# Reshaping a minibinder against a DUF2267 protein

The target was a DUF2267 domain-containing protein from Candidatus Nomurabacteria, possibly just one domain of it.

Target sequence: MRKNMKTIKENLVEMFELDKMPPEKAAETAERLGKLVFQAVLVRALPELSEKDFAEYEKIVGGQEGGEVIFKFLGEKVPDLEKIIAEEAESLRKELAGELTSV

Starting binder: MNKEIIIILIFYIKYLFVNITKMNKKEVKEIFKKFIEIVEETGEEEELKQLLRAEKIAEKKGSEKTERAILLGYSKILKEELEKELE

Structure prediction before any mutation:
């Protein structure tokens, strides 16, 4: 039984093979890339929110809970959020691959 | 980034969140521009690029609610990072 959408961190681990890196480097990479993916996901996800959902989003952002709660809230309200996350993580992977290797 | 600048940024972000329900988009944008000014002085080029990108994208989406929501979401991420640096 599937219960949860794949998170940004889970997408990054898979797409950048972070489980094959030294743990300290993997954590640093996940944190840095997670910020970039989260920003890109917000750009695509927030326009899909209703007026009511925008108000709830703002309460969550201003609260004490971390960015993971924002992500879960968006997953409940944005049907395609998992796809958006995967697409933005892949887009970032391709961009960084271009920096590391010439195409 | 030195600790005094980190504390100033956290203060501005906390002010933003305490007043979020009372602020219009102009006021949120003014606070965000202060983030940009402060980070610009630090020489933290990657963080500056991310702040400028967030601001530019928020402006291009056109909706007052969307612009505000993007700036608030990014401010949350920034606050979490800054709090980690103080530890």
């Amino acid at each position: 039984m599937r219960k949860n959408m794949k998170t940004i961190k889970e997408n990054l681990v898979e797409m950048f093979e972070l489980d094959k890196m030294p743990p300290e480097k993997a954590a640093e990479t996940a944190e840095r890339l997670g910020k970039l993916v989260f920003q890109a996901v917000l750009v695509r996800a927030l326009p899909e929110l209703s007026e009511k959902d925008f108000a709830e989003y703002e309460k969550i952002v201003g609260g004490q809970e971390g960015g993971e709660v924002i992500f879960k809230f968006l997953g409940e309200k944005v049907p395609d959020l998992e796809k958006i996350i995967a697409e933005e993580a892949e887009s970032l992977r391709k961009e960084l691959a271009g920096e590391l290797t010439s195409v | 980034m030195n600790k005094e600048i980190i504390i100033i940024l956290i203060f501005y972000i906390k002010y933003l969140f305490v007043n979020i329900t009372k602020m219009n988009k102009k006021e949120v944008k003014e606070i965000f521009k202060k983030f940009i000014e402060i980070v610009e002085e630090t020489g933290e080029e990657e963080e500056l690029k991310q702040l400028l990108r967030a601001e530019k994208i928020a402006e291009k989406k056109g909706s007052e609610k969307t612009e505000r929501a993007i700036l608030l979401g990014y401010s949350k991420i920034l606050k979490e990072e800054l709090e980690k640096e103080l530890e």

All structures and binding effects here were predicted by computer, not measured in experiments.

## Helix 4 near the target's Y57 and E58

The first mutant, R68E, changed a binder arginine that formed a salt bridge with the target's E58. Following the swap, the binder was predicted to bind more weakly, and it could not be placed reliably. Glutamate probably turned an attraction into a repulsion. The starting sequence remained the working design.

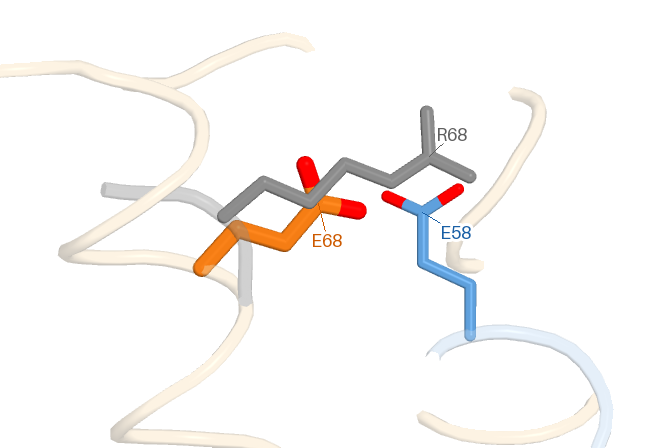
R68E beside the target's E58, with the old side chain in gray, the new one in orange and target residues in blue. Throughout, dashed lines are the polar contacts of just the one model drawn; the discussion ignores those that don't recur across predictions.

A69S altered an alanine that nestled against the target's F54 and Y57, with a backbone hydrogen bond to Y57. The computed effect on binding was negative, with no dependable pose. A hydroxyl may be hard to accommodate among those rings.

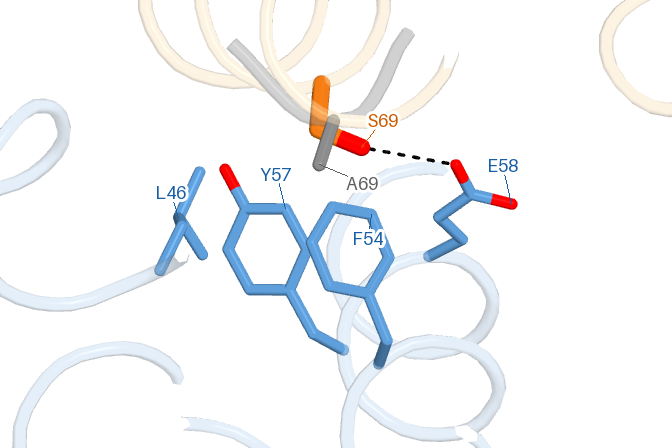
A69S with the target's L46, F54, Y57 and E58.

## Helix 3 near L36, and the target's loop

Q50N shortened a glutamine resting on the target's L36. This mutant outperformed the working design in the predictions and replaced it. N50 hydrogen-bonded to the backbone of L36 and leaned on the target's Q39, suggesting that the shorter amide had a more suitable reach. The binder's E44 and E46 also picked up the target's R32 and L36, respectively, while some contacts elsewhere lapsed.

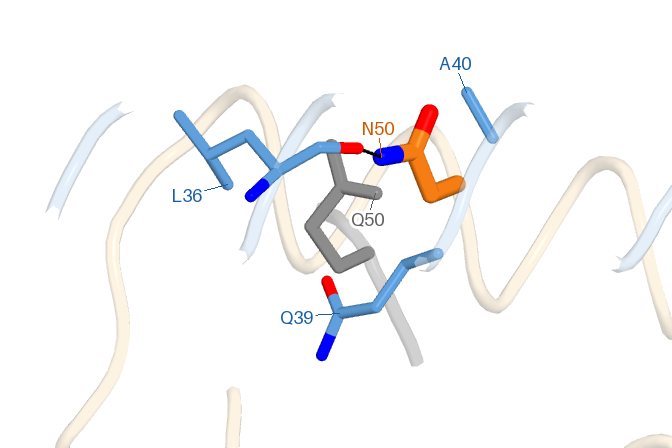
Q50N with the target's L36, Q39 and A40, the old binder overlaid on the new pose.

K76F replaced a lysine that lay against the target's V61 and hydrogen-bonded to the backbone of V61, G63 and E65. Predicted binding became much weaker, and no trustworthy pose emerged. Lysine can donate hydrogen bonds to the exposed carbonyls where a helix ends in a loop, a job that a phenyl ring cannot do.

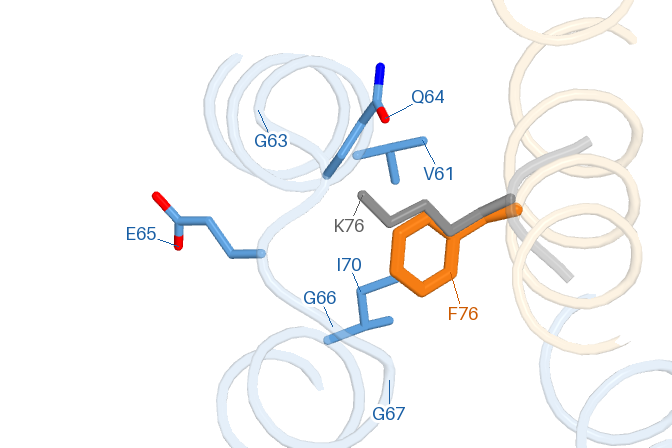
K76F with the target's V61, the stretch from G63 to G67, and I70.

E46D trimmed a glutamate that touched the target's L36 and sat near its like-charged E95 and E99. Computed binding was essentially flat, so E46 stayed. Aspartate kept the L36 contact and formed a salt bridge with the target's R32, but the seemingly friendlier charge environment brought no clear benefit.

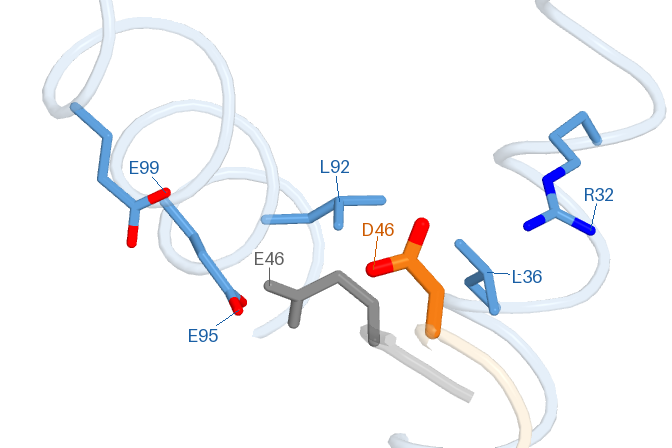
E46D with the target's R32, L36, L92, E95 and E99.

## The hydrophobic middle

Y74F removed the hydroxyl from a tyrosine lying against the target's Q39. The mutant was predicted to beat the working design and took its place. F74 kept Q39 and also touched the target's V43, so a wholly nonpolar ring probably suited this surface better.

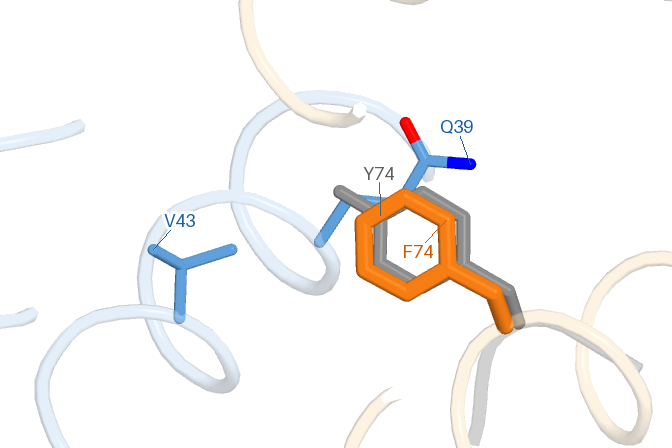
Y74F with the target's Q39 and V43.

A69G deleted the methyl group that now contacted the target's L46, F54 and Y57. Afterward, the binder was expected to bind far more weakly. The backbone hydrogen bond to Y57 survived, but the packing vanished and the pose shifted. Together with A69S, this suggested a pocket fitted to a small nonpolar group. Glycine may also have loosened the helix.

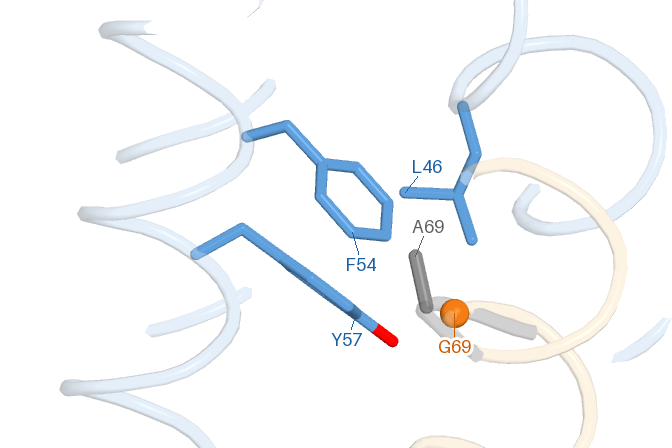
A69G with the target's L46, F54 and Y57.

## Around the target's K35, Q39 and V43

E47S changed a glutamate that formed a salt bridge with the target's K35 and both touched and hydrogen-bonded to Q39. The computed effect was positive, and this became the working design. Serine hydrogen-bonded to K35 and Q39, while the binder's I57 and K61 gained contacts with the target's P47. A compact polar residue may have let helix 3 settle more comfortably, outweighing the lost salt bridge.

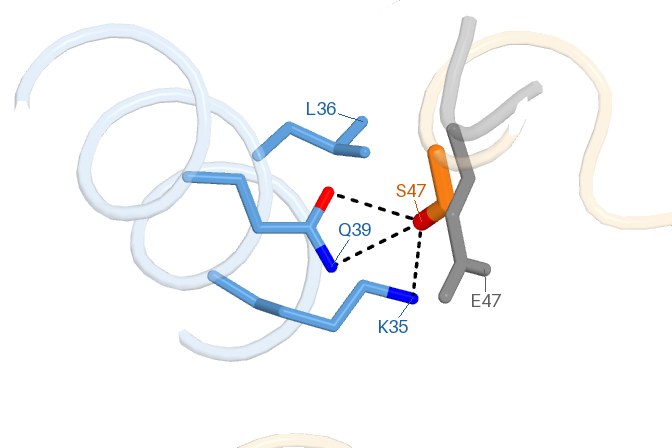
E47S with the target's K35, L36 and Q39.

A54T enlarged an alanine that sat against the target's V43. It fell far short of the working design in the predictions, with no reliable placement. There was probably too little room between the helices for a branched side chain.

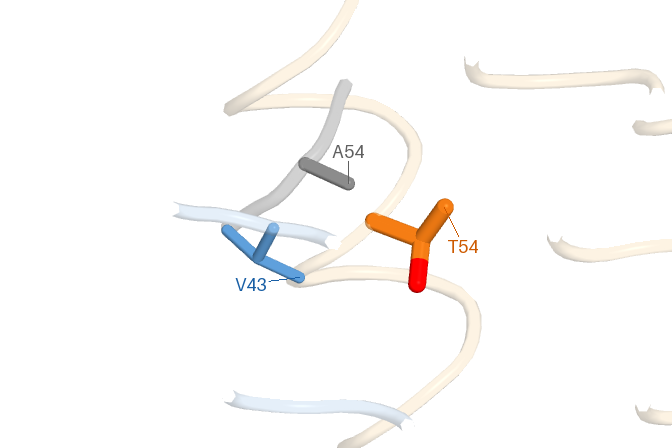
A54T with the target's V43, the mutant overlaid on the earlier design's pose.

I77V took a carbon from an isoleucine contacting the target's K35 and F38. Modelled binding weakened. Valine still reached both residues, though the binder's N50 lost a hydrogen bond to the target's Q39. The smaller side chain may have filled the space less snugly.

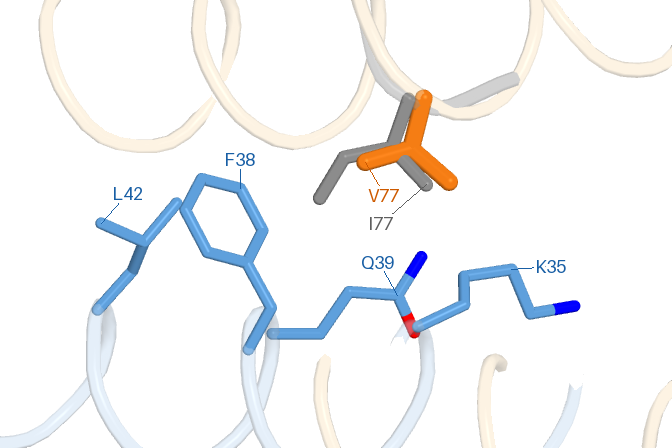
I77V with the target's K35, F38, Q39 and L42.

E81I replaced a glutamate that ran alongside the target's K35 and formed a salt bridge with it. The computed outcome was strongly negative. Isoleucine still touched the lysine but could not pair with its charge, the likeliest cause, although contacts elsewhere also rearranged.

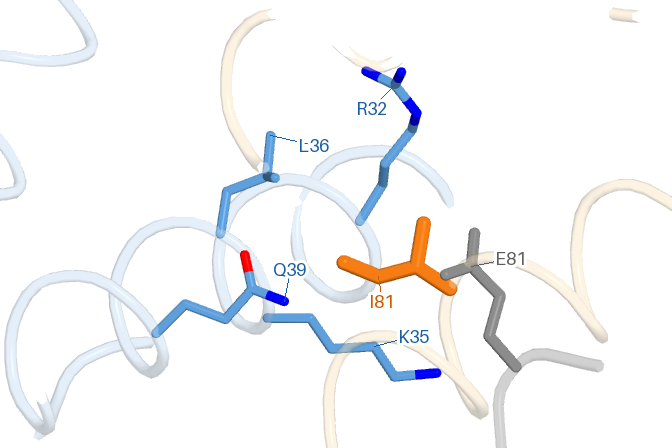
E81I with the target's R32, K35, L36 and Q39.

## Polar contacts along the edges

K65R changed a lysine that lay against the target's E51 and F54, with a salt bridge to E51. The mutant underperformed the working design in the model. Arginine kept that bridge and the F54 contact, and added a bridge to the target's E58. However, the binder's I57 lost the target's P47, and its L72 lost V61, so the larger group may have disturbed the overall fit.

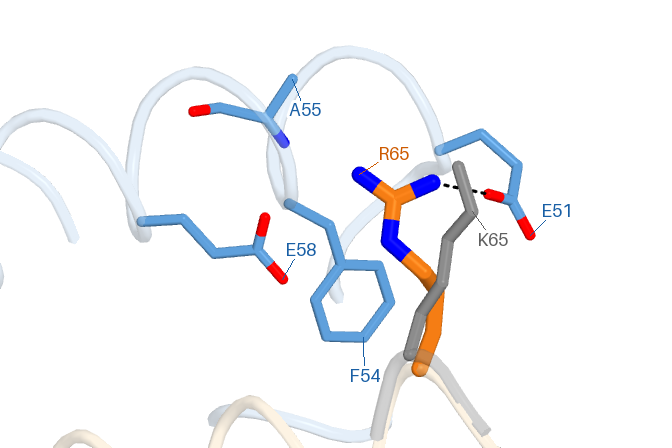
K65R with the target's E51, F54, A55 and E58.

S47V altered the serine hydrogen-bonded to the target's K35 and Q39. The binder was then predicted to bind much more weakly, and its position became uncertain. Serine and glutamate could both hydrogen-bond here, whereas valine offered only branched, nonpolar bulk, probably a poor match for these polar partners.

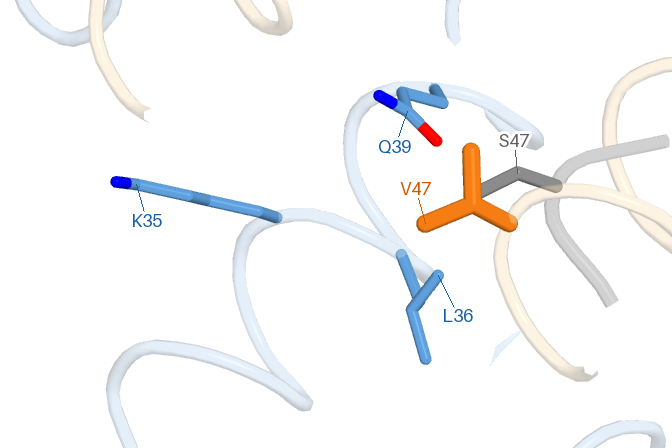
S47V with the target's K35, L36 and Q39.

K84L replaced a lysine that formed a salt bridge with the target's E31. The computed change was unfavorable for binding. Leucine only grazed E31, suggesting that the charge pair had been useful even near the end of the helix.

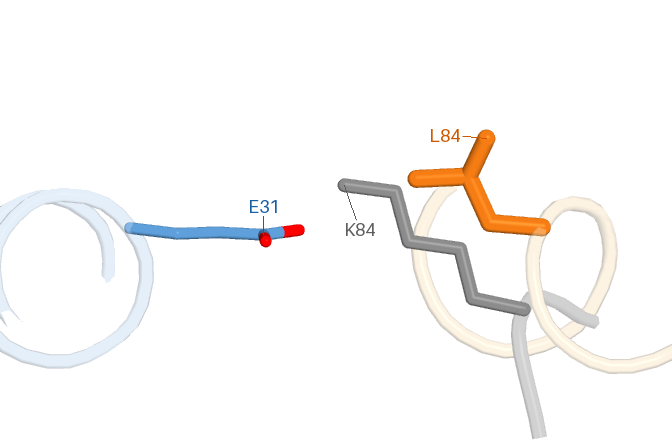
K84L with the target's E31.

## Helix 1 and the flanks of helix 4

K3R+T66V paired a swap at K3, which had no lasting target contact, with one at T66, which touched the target's P47. The mutant outperformed the working design in the predictions, and both swaps were carried forward. R3 likewise made no consistent contact, while V66 touched the target's P47 and F54. Trading a hydroxyl for a methyl plausibly suited that nonpolar patch, but neither swap was tested alone, so the credit could not be assigned.

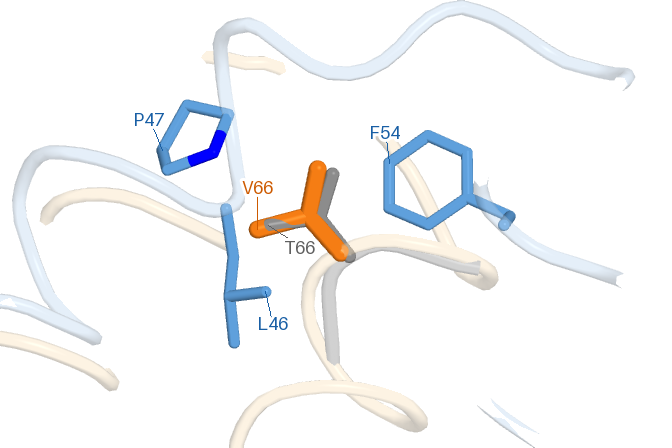
T66V with the target's L46, P47 and F54.

L78D changed a leucine with no persistent target contact. Predicted binding dropped sharply, even though D78 formed a salt bridge with the target's K35. The contacts did not explain the loss. Leucine may have supported the binder's own fold, and aspartate is also a poor helix former.

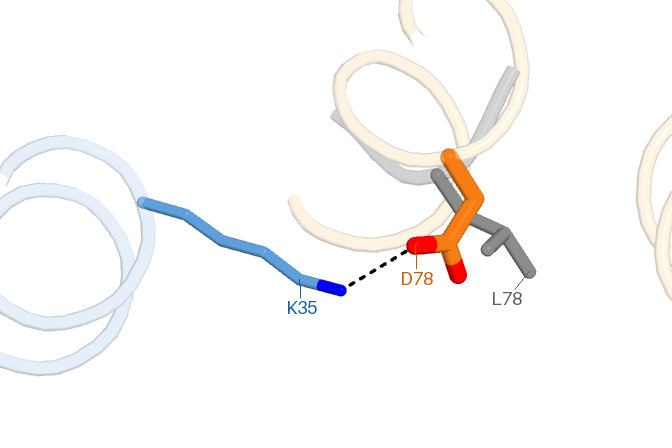
L78D with the target's K35.

T21K replaced a threonine that just brushed the target's E58. The computed outcome was about level, and T21 stayed. Despite its complementary charge, the lysine found no stable partner on the target.

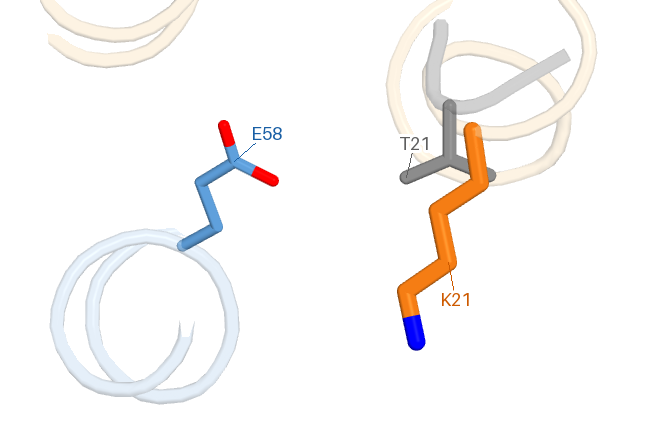
T21K with the target's E58.

A69G was tried on the updated working design, where the alanine still contacted the target's L46, F54 and Y57. It trailed that design in predicted binding, though by less than in the earlier comparison. Glycine again kept only the backbone hydrogen bond to Y57. The binder's I70 gained contacts with the target's L42 and V43, but these apparently did not make up for the missing methyl.

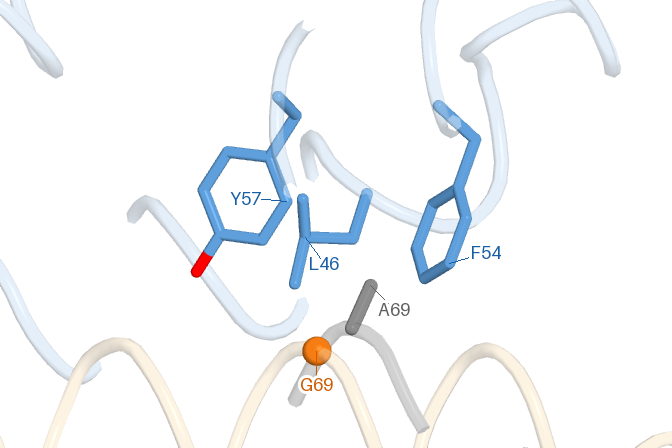
A69G with the target's L46, F54 and Y57.

F17N replaced a phenylalanine resting on the target's V61 and G62. The mutant was predicted to bind about as strongly as before, and F17 was retained. Asparagine made no regular target contact, so the ring's packing seemed to contribute little.

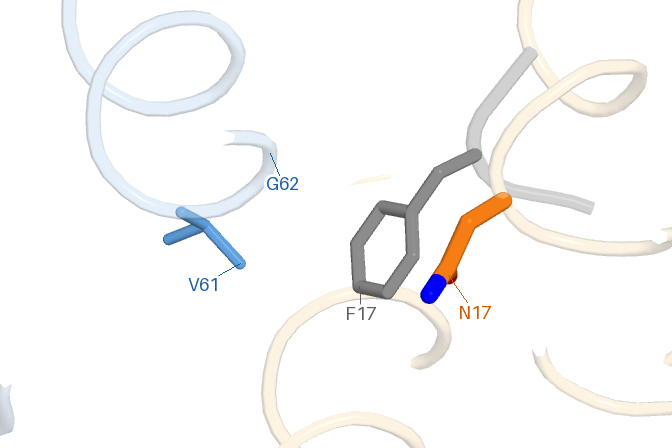
F17N with the target's V61 and G62.

## What this target wants

The best design carried K3R+E47S+Q50N+T66V+Y74F. It was predicted to bind far better than the start, with a confidently modelled interface.

Final binder: MNREIIIILIFYIKYLFVNITKMNKKEVKEIFKKFIEIVEETGEEESLKNLLRAEKIAEKKGSEKVERAILLGFSKILKEELEKELE

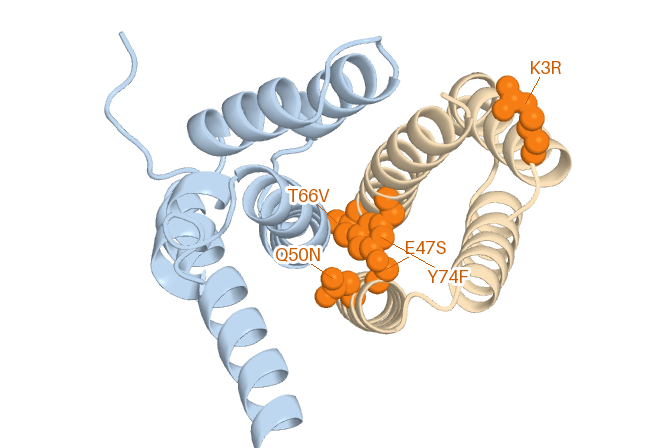
The final complex, with the target in pale blue, the binder in pale orange and the side chains that differ from the start as orange spheres.

The predictions favored an interface carried by binder helices 3 and 4, with a closely fitted nonpolar middle. That meant alanine at binder position 54 against the target's V43, and at 69 against its L46, F54 and Y57. Larger hydrophobic residues suited position 74, with phenylalanine on the target's Q39 and V43, and position 77, with isoleucine on its K35 and F38. Valine at 66 fitted beside the target's P47 and F54, though it was only tested together with K3R.

Around that middle, the models preferred short hydrogen-bonding side chains at binder positions 47 and 50, serine and asparagine, near the target's Q39 and L36. They also favored lysine at 76 for the backbone at the target's loop, and complementary charges: the binder's K65, R68, E81 and K84 opposite the target's E51, E58, K35 and E31, respectively. Binder positions 17, 21 and 46 tolerated the swaps tried.

The predictions argued against enlarging either alanine, shrinking A69 or I77, reversing R68's charge, or putting hydrophobic residues at binder positions 47, 76, 81 and 84. Nor did they reward salt bridges for their own sake: K65R and L78D each added one and lowered predicted binding, while E47S gave one up and improved it.